The target is a Phage ABA sandwich domain-containing protein from Paenibacillus, and the site on it poses a mixed chemical problem. Its helices offer a greasy surface built from Leu9, Leu99, Met103, Leu106 and Leu107, but two acids, Asp13 and Asp95, lie at its margins. Alongside runs a strand edge, Thr92 to Gly94, whose backbone can hydrogen-bond. A binder must cover the nonpolar surface while giving the acids and the exposed backbone suitable polar partners. Structures and binding effects alike are computed here, and no experiment has yet tested them.

Target sequence: MRDVDMDRLVVVDVLQREEDMVAGEDFIGLKEPSGEIRVFKPSQSMDDAMEVAKYVHLFEDGYILHYIKGAFTQKWIWQISRVTEDGIQGFTSGDTPALAICMACLLKSGLKK

The binder is a nanobody, numbered sequentially along the chain shown.

Starting design: EVKLVESGGGLVQPGGSLRLSCAASGSDFPFVLMGWYRQTPGKQRDLVADIFVTGRTNYGDSVKGRFTISRDNTKNTVYLQMNSLKPEDTAVYYCYGEDVDDEEYWGQGTQVTVSS

Structure prediction before any mutation:
């Protein structure tokens, strides 16, 4: 999935702000209450990714972001894991920390439904 | 190595039902998008249905109301419930998935034949 398609999915399915979205070919804009439109790139911007993480309470609910070696690929990946009484359970991953956060927020939003 | 393995295809009479399943192996984490395409000989693959990790779905016009896509993110598995089958639904059905890092994966395909 392209970064802009990930960003759109986050706006629609996590933030539920489709009515505020201004979609370009390669970017997503969000209309703020002030009337300003800001570029929104949670798939590429850690500031934007952390905004989404805060909205869904990702880290407050016991998830962690860490950089570990993948068991199957033997490559270093960014992983979101859930810390439970039974230990650390992998939740999702991505090639960048922003992508891992976006994917975790998408997954966590599905759990609320 | 990531592999998508389809099951549930076969021969069915018109008006019948089938349930397709596709499980991903070699990946510990869900795909951002999973779905089904179908192909008849000499034609391009057509979207049947897909489903995002959030549960948002899209359907091809010819299958809306008859087919239902669902997924189990804990098993990295997608399902296609196919009801009210028609001879026109006869095709090879391919599972596909996209990961968060924009990699695409395809299954080997499973034959569905709807024969009067």
């Amino acid at each position: 999935m392209r970064d802009v398609d990930m960003d759109r999915l986050v706006v629609v399915d996590v933030l539920q702000r489709e009515e505020d979205m201004v979609a370009g070919e390669d970017f997503i804009g969000l209309k703020e209450p002030s009337g300003e439109i800001r570029v929104f790139k949670p798939s590429q911007s850690m500031d934007d990714a952390m905004e989404v993480a805060k909205y869904v309470h990702l880290f407050e609910d016991g998830y962690i972001l860490h950089y570990i070696k993948g068991a199957f690929t033997q490559k270093w990946i960014w992983q979101i894991s859930r810390v439970t009484e039974d230990g650390i359970q992998g939740f999702t991953s991505g090639d960048t920390p922003a992508l891992a956060i976006c994917m975790a927020c998408l997954l966590k939003s599905g759990l609320k439904k | 190595e990531v592999k998508l393995v389809e099951s549930g295809g076969g021969l069915v009479q018109p008006g019948g039902s089938l349930r397709l399943s596709c499980a991903a192996s070699g990946s510990d984490f869900p795909f951002v998008l999973m779905g089904w395409y179908r192909q008849t000989p000499g034609k391009q693959r057509d979207l049947v249905a897909d489903i995002f990790v959030t549960g948002r779905t899209n359907y091809g016009d010819s299958v809306k109301g008859r087919f239902t896509i669902s997924r189990d993110n804990t098993k990295n598995t997608v399902y296609l419930q196919m009801n009210s089958l028609k001879p026109e639904d006869t095709a090879v059905y391919y599972c596909y998935g996209e990961d968060v890092d924009d990699e695409e994966y395809w299954g080997q395909g499973t034959q569905v034949t709807v024969s009067s």

In the starting model, the first binding loop (CDR1) lays Phe29 along the target's strands and Val32 against Met1 and Met103. In CDR2, Phe52 and Val53 cover helix side chains, while Thr54 and Arg56 engage Asp13. In CDR3, Val100 sits among Met6, Leu99 and Met103, with Asp101 and Asp102 beside it.

## Step 1: Leu33Met

Leu33, at the end of CDR1, has no lasting contact with the target. The mutation replaces it with another nonpolar residue, longer and more flexible.

The entry for Leu33Met lists its predicted effect on binding as unfavorable, so the starting design stays the best so far. Met33 makes no lasting target contact either. The contacts therefore do not explain the loss; an indirect effect within the binder is possible.

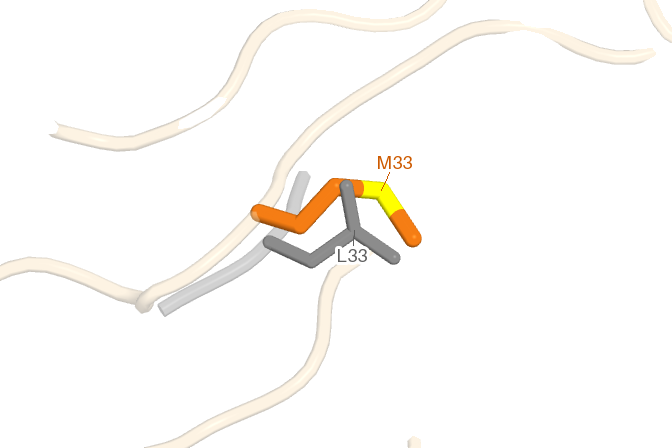
Close-up of Leu33Met, with the old side chain gray and the new one orange; target residues, blue in these views, are too distant to be drawn. Only one of the repeated predictions is pictured each time, with dashes for its possible hydrogen bonds; the description keeps to bonds found in a majority of the models.

## Step 2: Gly26Tyr + Thr54Val + Val100Trp

In the starting design, Gly26 only grazes the target's Phe72. Thr54 hydrogen-bonds to Asp13 and touches Leu106, and Val100 fills a space between Met6, Leu99 and Met103.

From what the model says, this combination likely diminishes binding, and by a large margin; the starting design is kept. No reliable placement emerges, so no new contacts can be read. Trp100 may be too large for the space Val100 occupies, but the three mutations cannot be separated.

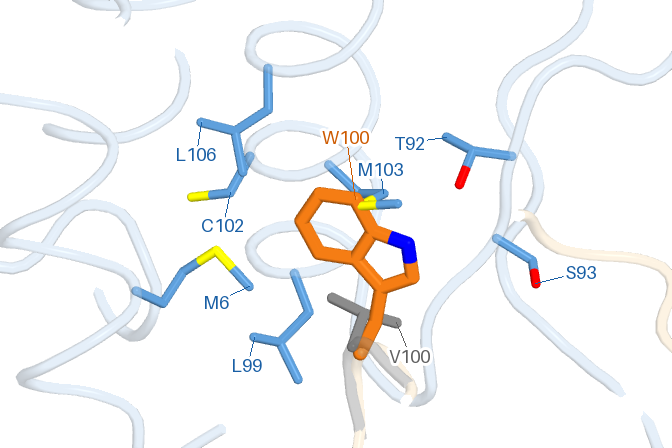
Val100Trp laid onto the earlier design's pose, near Met6, Leu99, Met103 and Leu106 of the target.

## Step 3: Thr54Leu + Asp101Gln

Thr54 again starts with its hydrogen bond to Asp13. Asp101 hydrogen-bonds to the backbone of the target's Asp95 and lies against Gly94, although its negative charge is close to that of Asp95.

Thr54Leu + Asp101Gln, when placed in the best design so far, shifts predicted binding to the target strongly and unfavorably. The starting design remains the reference. The binding pose is again unreliable. Leu54 cannot offer its side chain to Asp13 as a hydrogen-bonding partner, a plausible part of the loss, though Gln101 may contribute too.

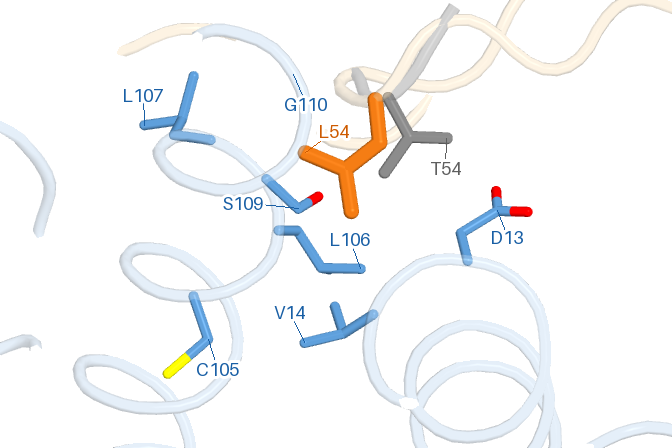
Thr54Leu laid onto the earlier design's pose, near Asp13, Leu106 and Leu107 of the target.

## Step 4: Gly26Gln + Phe29Gln + Val100Met

Gly26 grazes Phe72. Phe29 spreads over Gln79, Gly90, Phe91, Thr92 and Ser93, and Val100 holds its place among the helix side chains.

The interface with the target after these mutations is plausibly less stable, and the starting design stays in place. Gln26 now rests on Phe72, and Met100 keeps the contacts of Val100. Gln29, however, retains only a marginal touch on Ser93, and Asp101 loses its contacts with Gly94 and Asp95. Replacing a broad aromatic ring with a polar side chain probably costs nonpolar contact, though the mutations arrive together.

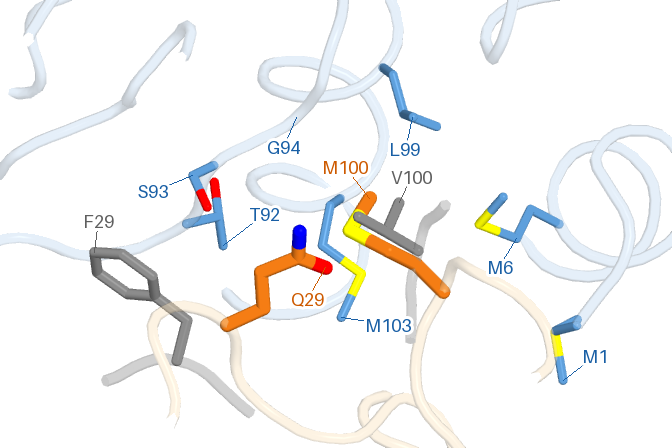
Val100Met and Phe29Gln beside Met6, Ser93, Leu99 and Met103 of the target.

## Step 5: Asp28Leu + Thr54Asn + Glu98Met

Asp28 lies against Phe72, Thr54 is bonded to Asp13, and Glu98, at the start of CDR3, makes only slight contact with Met1.

The entry for this combination lists its predicted effect on binding as strongly unfavorable, and the starting design is retained. The model gives no dependable pose. Asn54 can still hydrogen-bond, so lost polarity at position 54 is not a sufficient explanation. Asp28Leu and Glu98Met also remove two charges, and nothing here shows which change matters most.

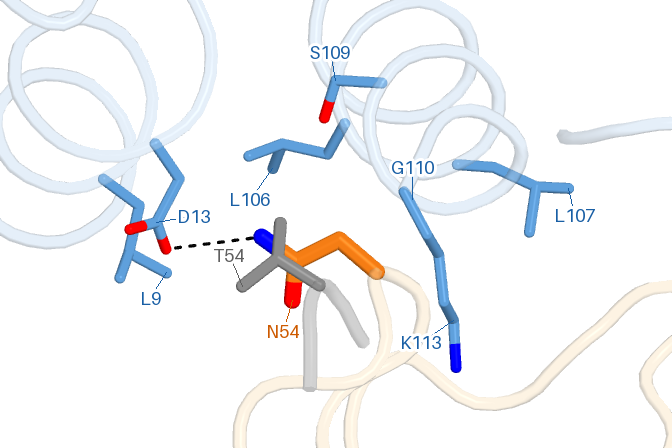
Thr54Asn near Leu9, Asp13, Leu106 and Leu107 of the target.

## Step 6: Phe29Tyr + Phe52Leu

Phe29 covers the strand surface, and Phe52, in CDR2, rests on Met1 and Leu9. Both mutations keep a sizeable side chain; Tyr29 adds a hydroxyl, and Leu52 gives up the aromatic ring.

From what the model says, Phe29Tyr + Phe52Leu likely diminishes binding, leaving the starting design as the best. Tyr29 hydrogen-bonds to Asp95 and touches Ile77, Ser93 and Gly94, while Asp28 gains hydrogen bonds to the backbone of Ala71 and Thr73. Against this, Leu52 loses Met1, and Arg56 no longer lies against Asp13. The weakened contact between opposite charges may outweigh the new bonds.

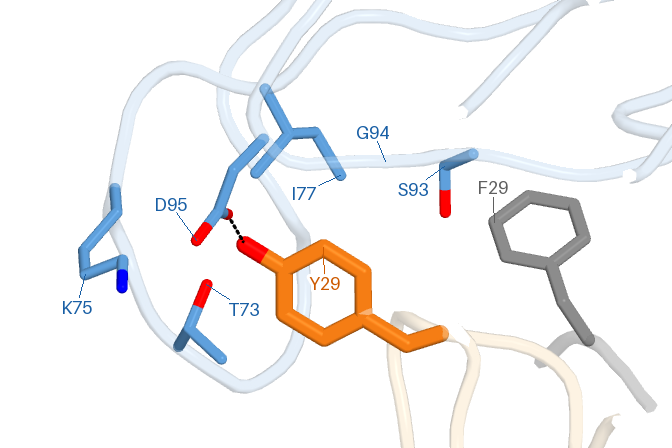
Phe29Tyr, with the old binder laid onto the new pose, near Ile77, Ser93, Gly94 and Asp95 of the target.

## Step 7: Val100Gly + Asp101Trp + Asp102Leu

This step rewrites the center of CDR3. Val100 contacts Met6, Leu99 and Met103; Asp101 bonds to the backbone of Asp95; Asp102 bonds to the backbone of Met1.

The three mutations, when placed in the best design so far, unfavorably shift predicted binding to the target, and the starting design is kept. The nanobody adopts a different pose. Trp101 covers Met103, Leu107 and Lys113, Leu102 lies along Gln79 and the strand from Gly90 to Ser93, and Gly100 pairs with Ser93 backbone to backbone. The new nonpolar contacts probably do not repay the lost polar ones.

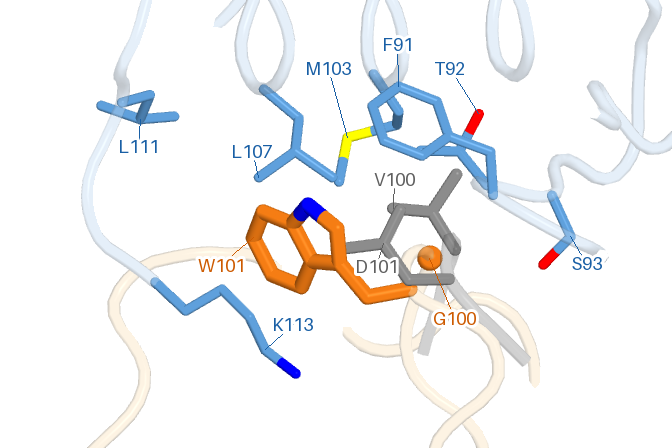
Asp101Trp and Val100Gly, with the old binder laid onto the new pose, near Phe91, Ser93, Met103 and Leu107 of the target.

## Step 8: Gly26Ile + Thr54Asp + Asp101Tyr

Gly26 grazes Phe72, Thr54 bonds to Asp13, and Asp101 bonds to the backbone of Asp95. The mutations add bulk at 26 and a ring at 101, and place an acid at 54.

The interface with the target after this combination is plausibly much less stable, so the starting design stands. No pose can be trusted. Asp54 would face Asp13 with the same negative charge, a likely penalty, but the other two mutations may share the blame.

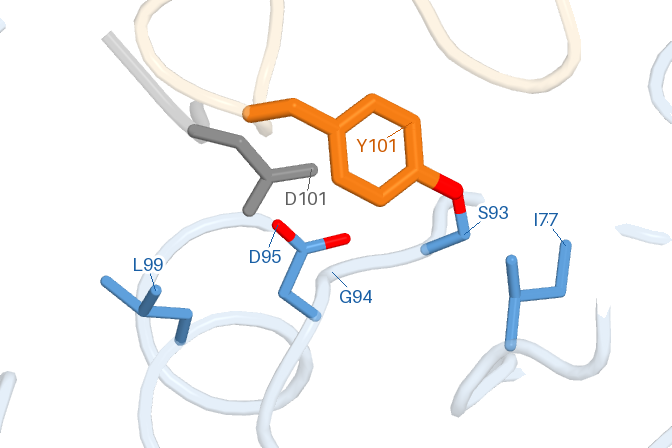
Asp101Tyr laid onto the earlier design's pose, near Ser93, Gly94, Asp95 and Leu99 of the target.

## Step 9: Glu98Asp

Glu98 makes only slight contact with Met1 in the starting design. The mutation keeps the negative charge but shortens the side chain.

The entry for Glu98Asp lists its predicted effect on binding as favorable, and the mutation is carried forward. The side chain of Asp98 now hydrogen-bonds to the backbone of Met1 and lies against that residue, while Asp102 also reaches Arg2. Since this mutation stands alone, the gain belongs to it: the shorter acid appears to suit the space beside Met1 better.

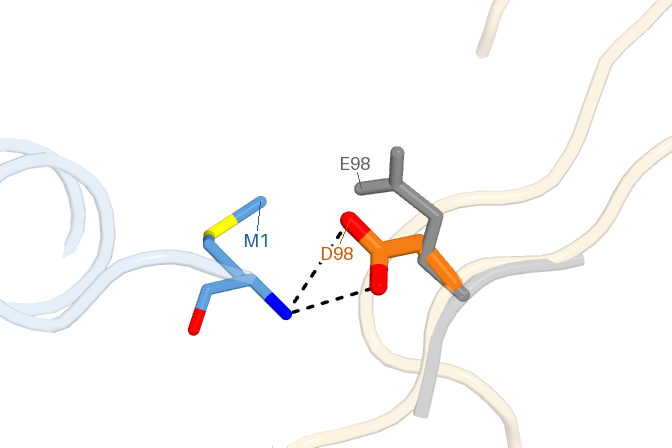
Glu98Asp beside Met1 of the target.

## Step 10: Pro30Gln + Asp101Asn

With Asp98 in place, Pro30 in CDR1 only brushes Met103 and Leu107. Asp101 bonds to the backbone of Asp95 while holding a like charge near it.

From what the model says, Pro30Gln + Asp101Asn likely enhances binding, and both mutations are carried forward. The side chain of Gln30 hydrogen-bonds to the backbone of Ser93 and touches Thr92 and Met103. Asn101 keeps the bond to the backbone of Asp95 and adds one to its side chain. Removing the like charge plausibly helps, although the two mutations are not tested apart. Phe29 shifts away from Gln79, Gly90 and Phe91, and Asp28 gains hydrogen bonds to Thr73.

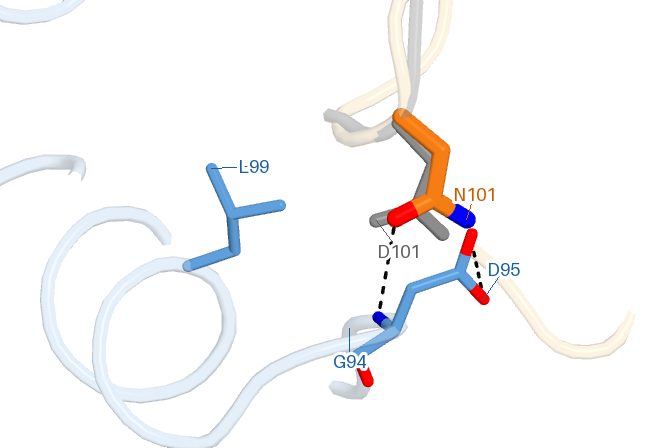
Asp101Asn near Gly94, Asp95 and Leu99 of the target.

## Step 11: Phe52Leu + Val53Tyr

In the updated best design, Phe52 touches Met1 and Leu9, and its neighbor Val53 lies on Met103, Leu106 and Leu107.

Phe52Leu + Val53Tyr, when placed in the best design so far, shifts predicted binding strongly and unfavorably; neither mutation is kept. Leu52 holds only Leu9. Tyr53 reaches the same residues as Val53, yet Thr54 loses both its hydrogen bond to Asp13 and its contact with Leu106. The larger Tyr53 may push Thr54 out of place, although Leu52 could also contribute.

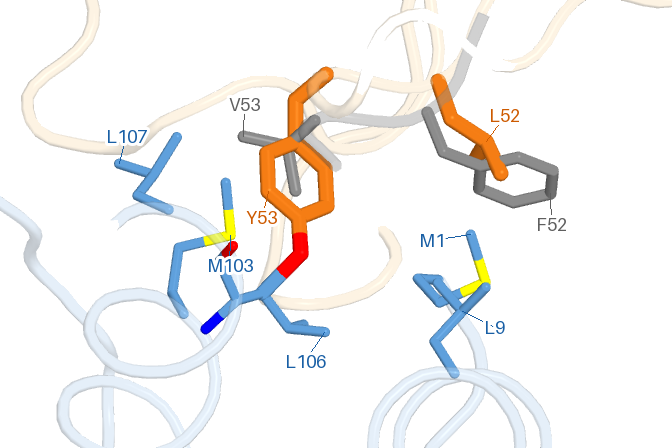
Val53Tyr and Phe52Leu near Met1, Leu9, Met103 and Leu106 of the target.

## Step 12: Gly26Val

Gly26 still only grazes Phe72. The mutation, tested alone, gives this position a branched nonpolar side chain.

The interface with the target after Gly26Val is plausibly less stable, and Gly26 is retained. Val26 does rest on Phe72, and Arg56 lies against Asp13, but Asp28 loses its contacts with Ile77 and the side chain of Thr73, including a hydrogen bond. The added bulk seems to disturb a nearby polar contact worth more than the one it creates.

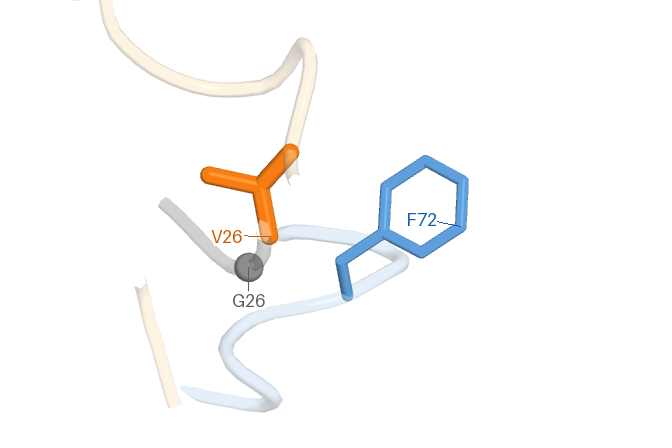
Gly26Val beside Phe72 of the target.

## Step 13: Gly26Leu

The same glycine, with the same slight contact to Phe72, now receives a longer nonpolar side chain, again as a single mutation.

The entry for Gly26Leu lists its predicted effect on binding as unfavorable, and the best design so far is unchanged. Leu26 also settles on Phe72. This time Gln30 suffers: it gives up Thr92, Met103 and its bond to the backbone of Ser93, gaining one to the backbone of Phe91. Bulk at position 26 again appears to disturb its loop.

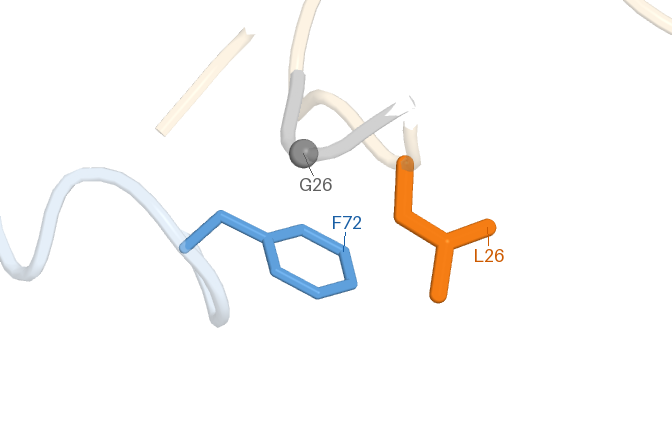
Gly26Leu, with the old binder laid onto the new pose, beside Phe72 of the target.

## Step 14: Phe29Met + Phe31Val

Phe29 now lies on Ile77, Ser93 and Gly94, while Phe31 only skims Met103. Both mutations replace an aromatic ring with a nonpolar side chain.

From what the model says, Phe29Met + Phe31Val likely diminishes binding by a large margin, and neither is carried forward. Met29 touches the same residues as Phe29, but Val31 has no lasting contact. Gln30 loses its bond to the backbone of Ser93, and Asn101 its bond to the backbone of Asp95. The rings may help hold CDR1 in position; which one matters more is unresolved.

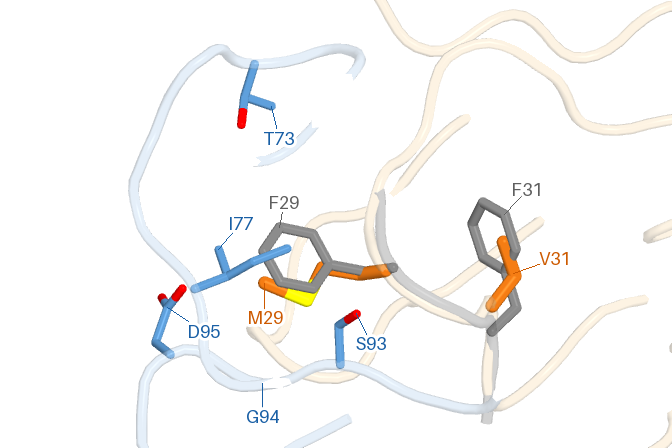
Phe29Met and Phe31Val near Ile77, Ser93, Gly94 and Asp95 of the target.

## Step 15: Ser27Tyr + Gln30Met + Val100Trp

Ser27 grazes Phe72, Gln30 bonds to the backbone of Ser93, and Val100 sits among Met6, Leu99 and Met103.

These mutations, when placed in the best design so far, shift predicted binding to the target strongly and unfavorably, so all three are dropped. The model finds no trustworthy pose. Met30 cannot replace the hydrogen bond of the Gln30 side chain, and Trp100 is much larger than valine; either could contribute.

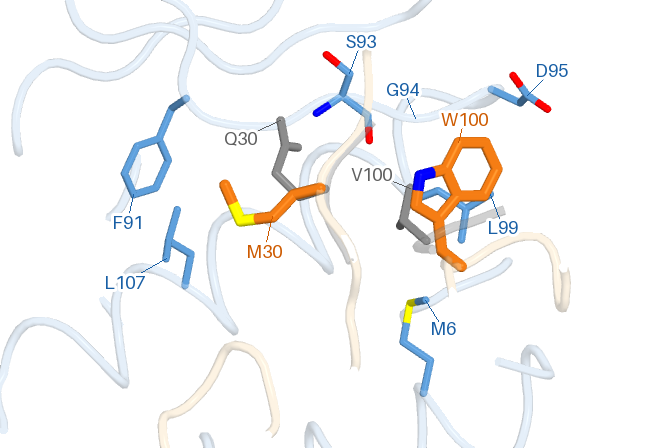
Val100Trp and Gln30Met near Met6, Ser93, Leu99 and Leu107 of the target.

## Step 16: Val32Pro + Phe52Thr + Glu103Asp

Val32 touches Met1, Met6 and Met103, Phe52 rests on Met1 and Leu9, and Glu103, late in CDR3, barely meets Met1.

The interface with the target after these mutations is plausibly more stable, and all three are carried forward. Pro32 keeps every contact of Val32. Thr52 retains Leu9 but not Met1, and Asp103 has no lasting contact. Arg56 now lies against Asp13, a pairing of opposite charges that may help. Otherwise the contacts explain little of the gain, and no single mutation can claim it.

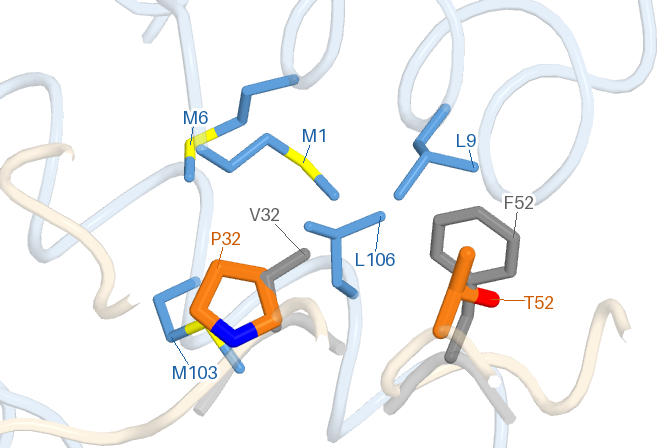
Val32Pro and Phe52Thr near Met1, Met6, Leu9 and Met103 of the target.

## The final design

The design from step 16 is the overall best, with predicted binding far better than that of the start. It carries Pro30Gln, Val32Pro, Phe52Thr, Glu98Asp, Asp101Asn and Glu103Asp, and its modeled interface is confident.

Final design: EVKLVESGGGLVQPGGSLRLSCAASGSDFQFPLMGWYRQTPGKQRDLVADITVTGRTNYGDSVKGRFTISRDNTKNTVYLQMNSLKPEDTAVYYCYGDDVNDDEYWGQGTQVTVSS

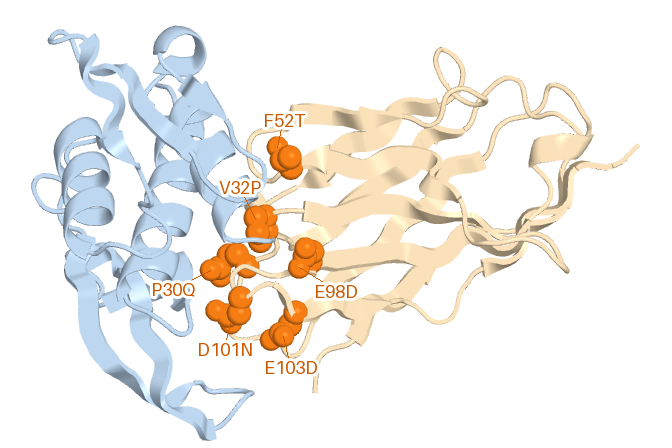
The whole final complex, with the target pale blue, the binder pale orange, and side chains that differ from the start as orange spheres.

## What this target wants from a binder

The predictions favor a compact nonpolar core framed by well-matched polar contacts. Val53 and Val100 cover the helix surface around Leu99, Met103 and Leu107. Tryptophan at 100 appears only in strongly unfavorable combinations, and even Met100, which keeps valine's contacts, comes in a losing one. Phe29 is best left aromatic and without a hydroxyl, though each replacement there was tested with others.

Around this core, the predictions favor Thr54 and Arg56 facing Asp13. Every replacement of Thr54 belongs to a strongly unfavorable combination, while Arg56, never varied, supplies the opposite charge. Near Asp95, a neutral Asn101 looks better than an acid, with Gln30 bonding to the backbone of Ser93; these two gained together. Beside Met1, a short acid at 98 is the clearest single improvement, and Asp102 adds a further hydrogen bond to the backbone there.

Position 26 should stay glycine: valine and leucine each lower predicted binding on their own, despite touching Phe72. Leu33 is also best kept, for reasons the contacts do not show. Position 52 tolerates the small Thr52, at least alongside Pro32 and Asp103. The broader caution is that a new contact is not necessarily a gain if it costs the polar bonds around it.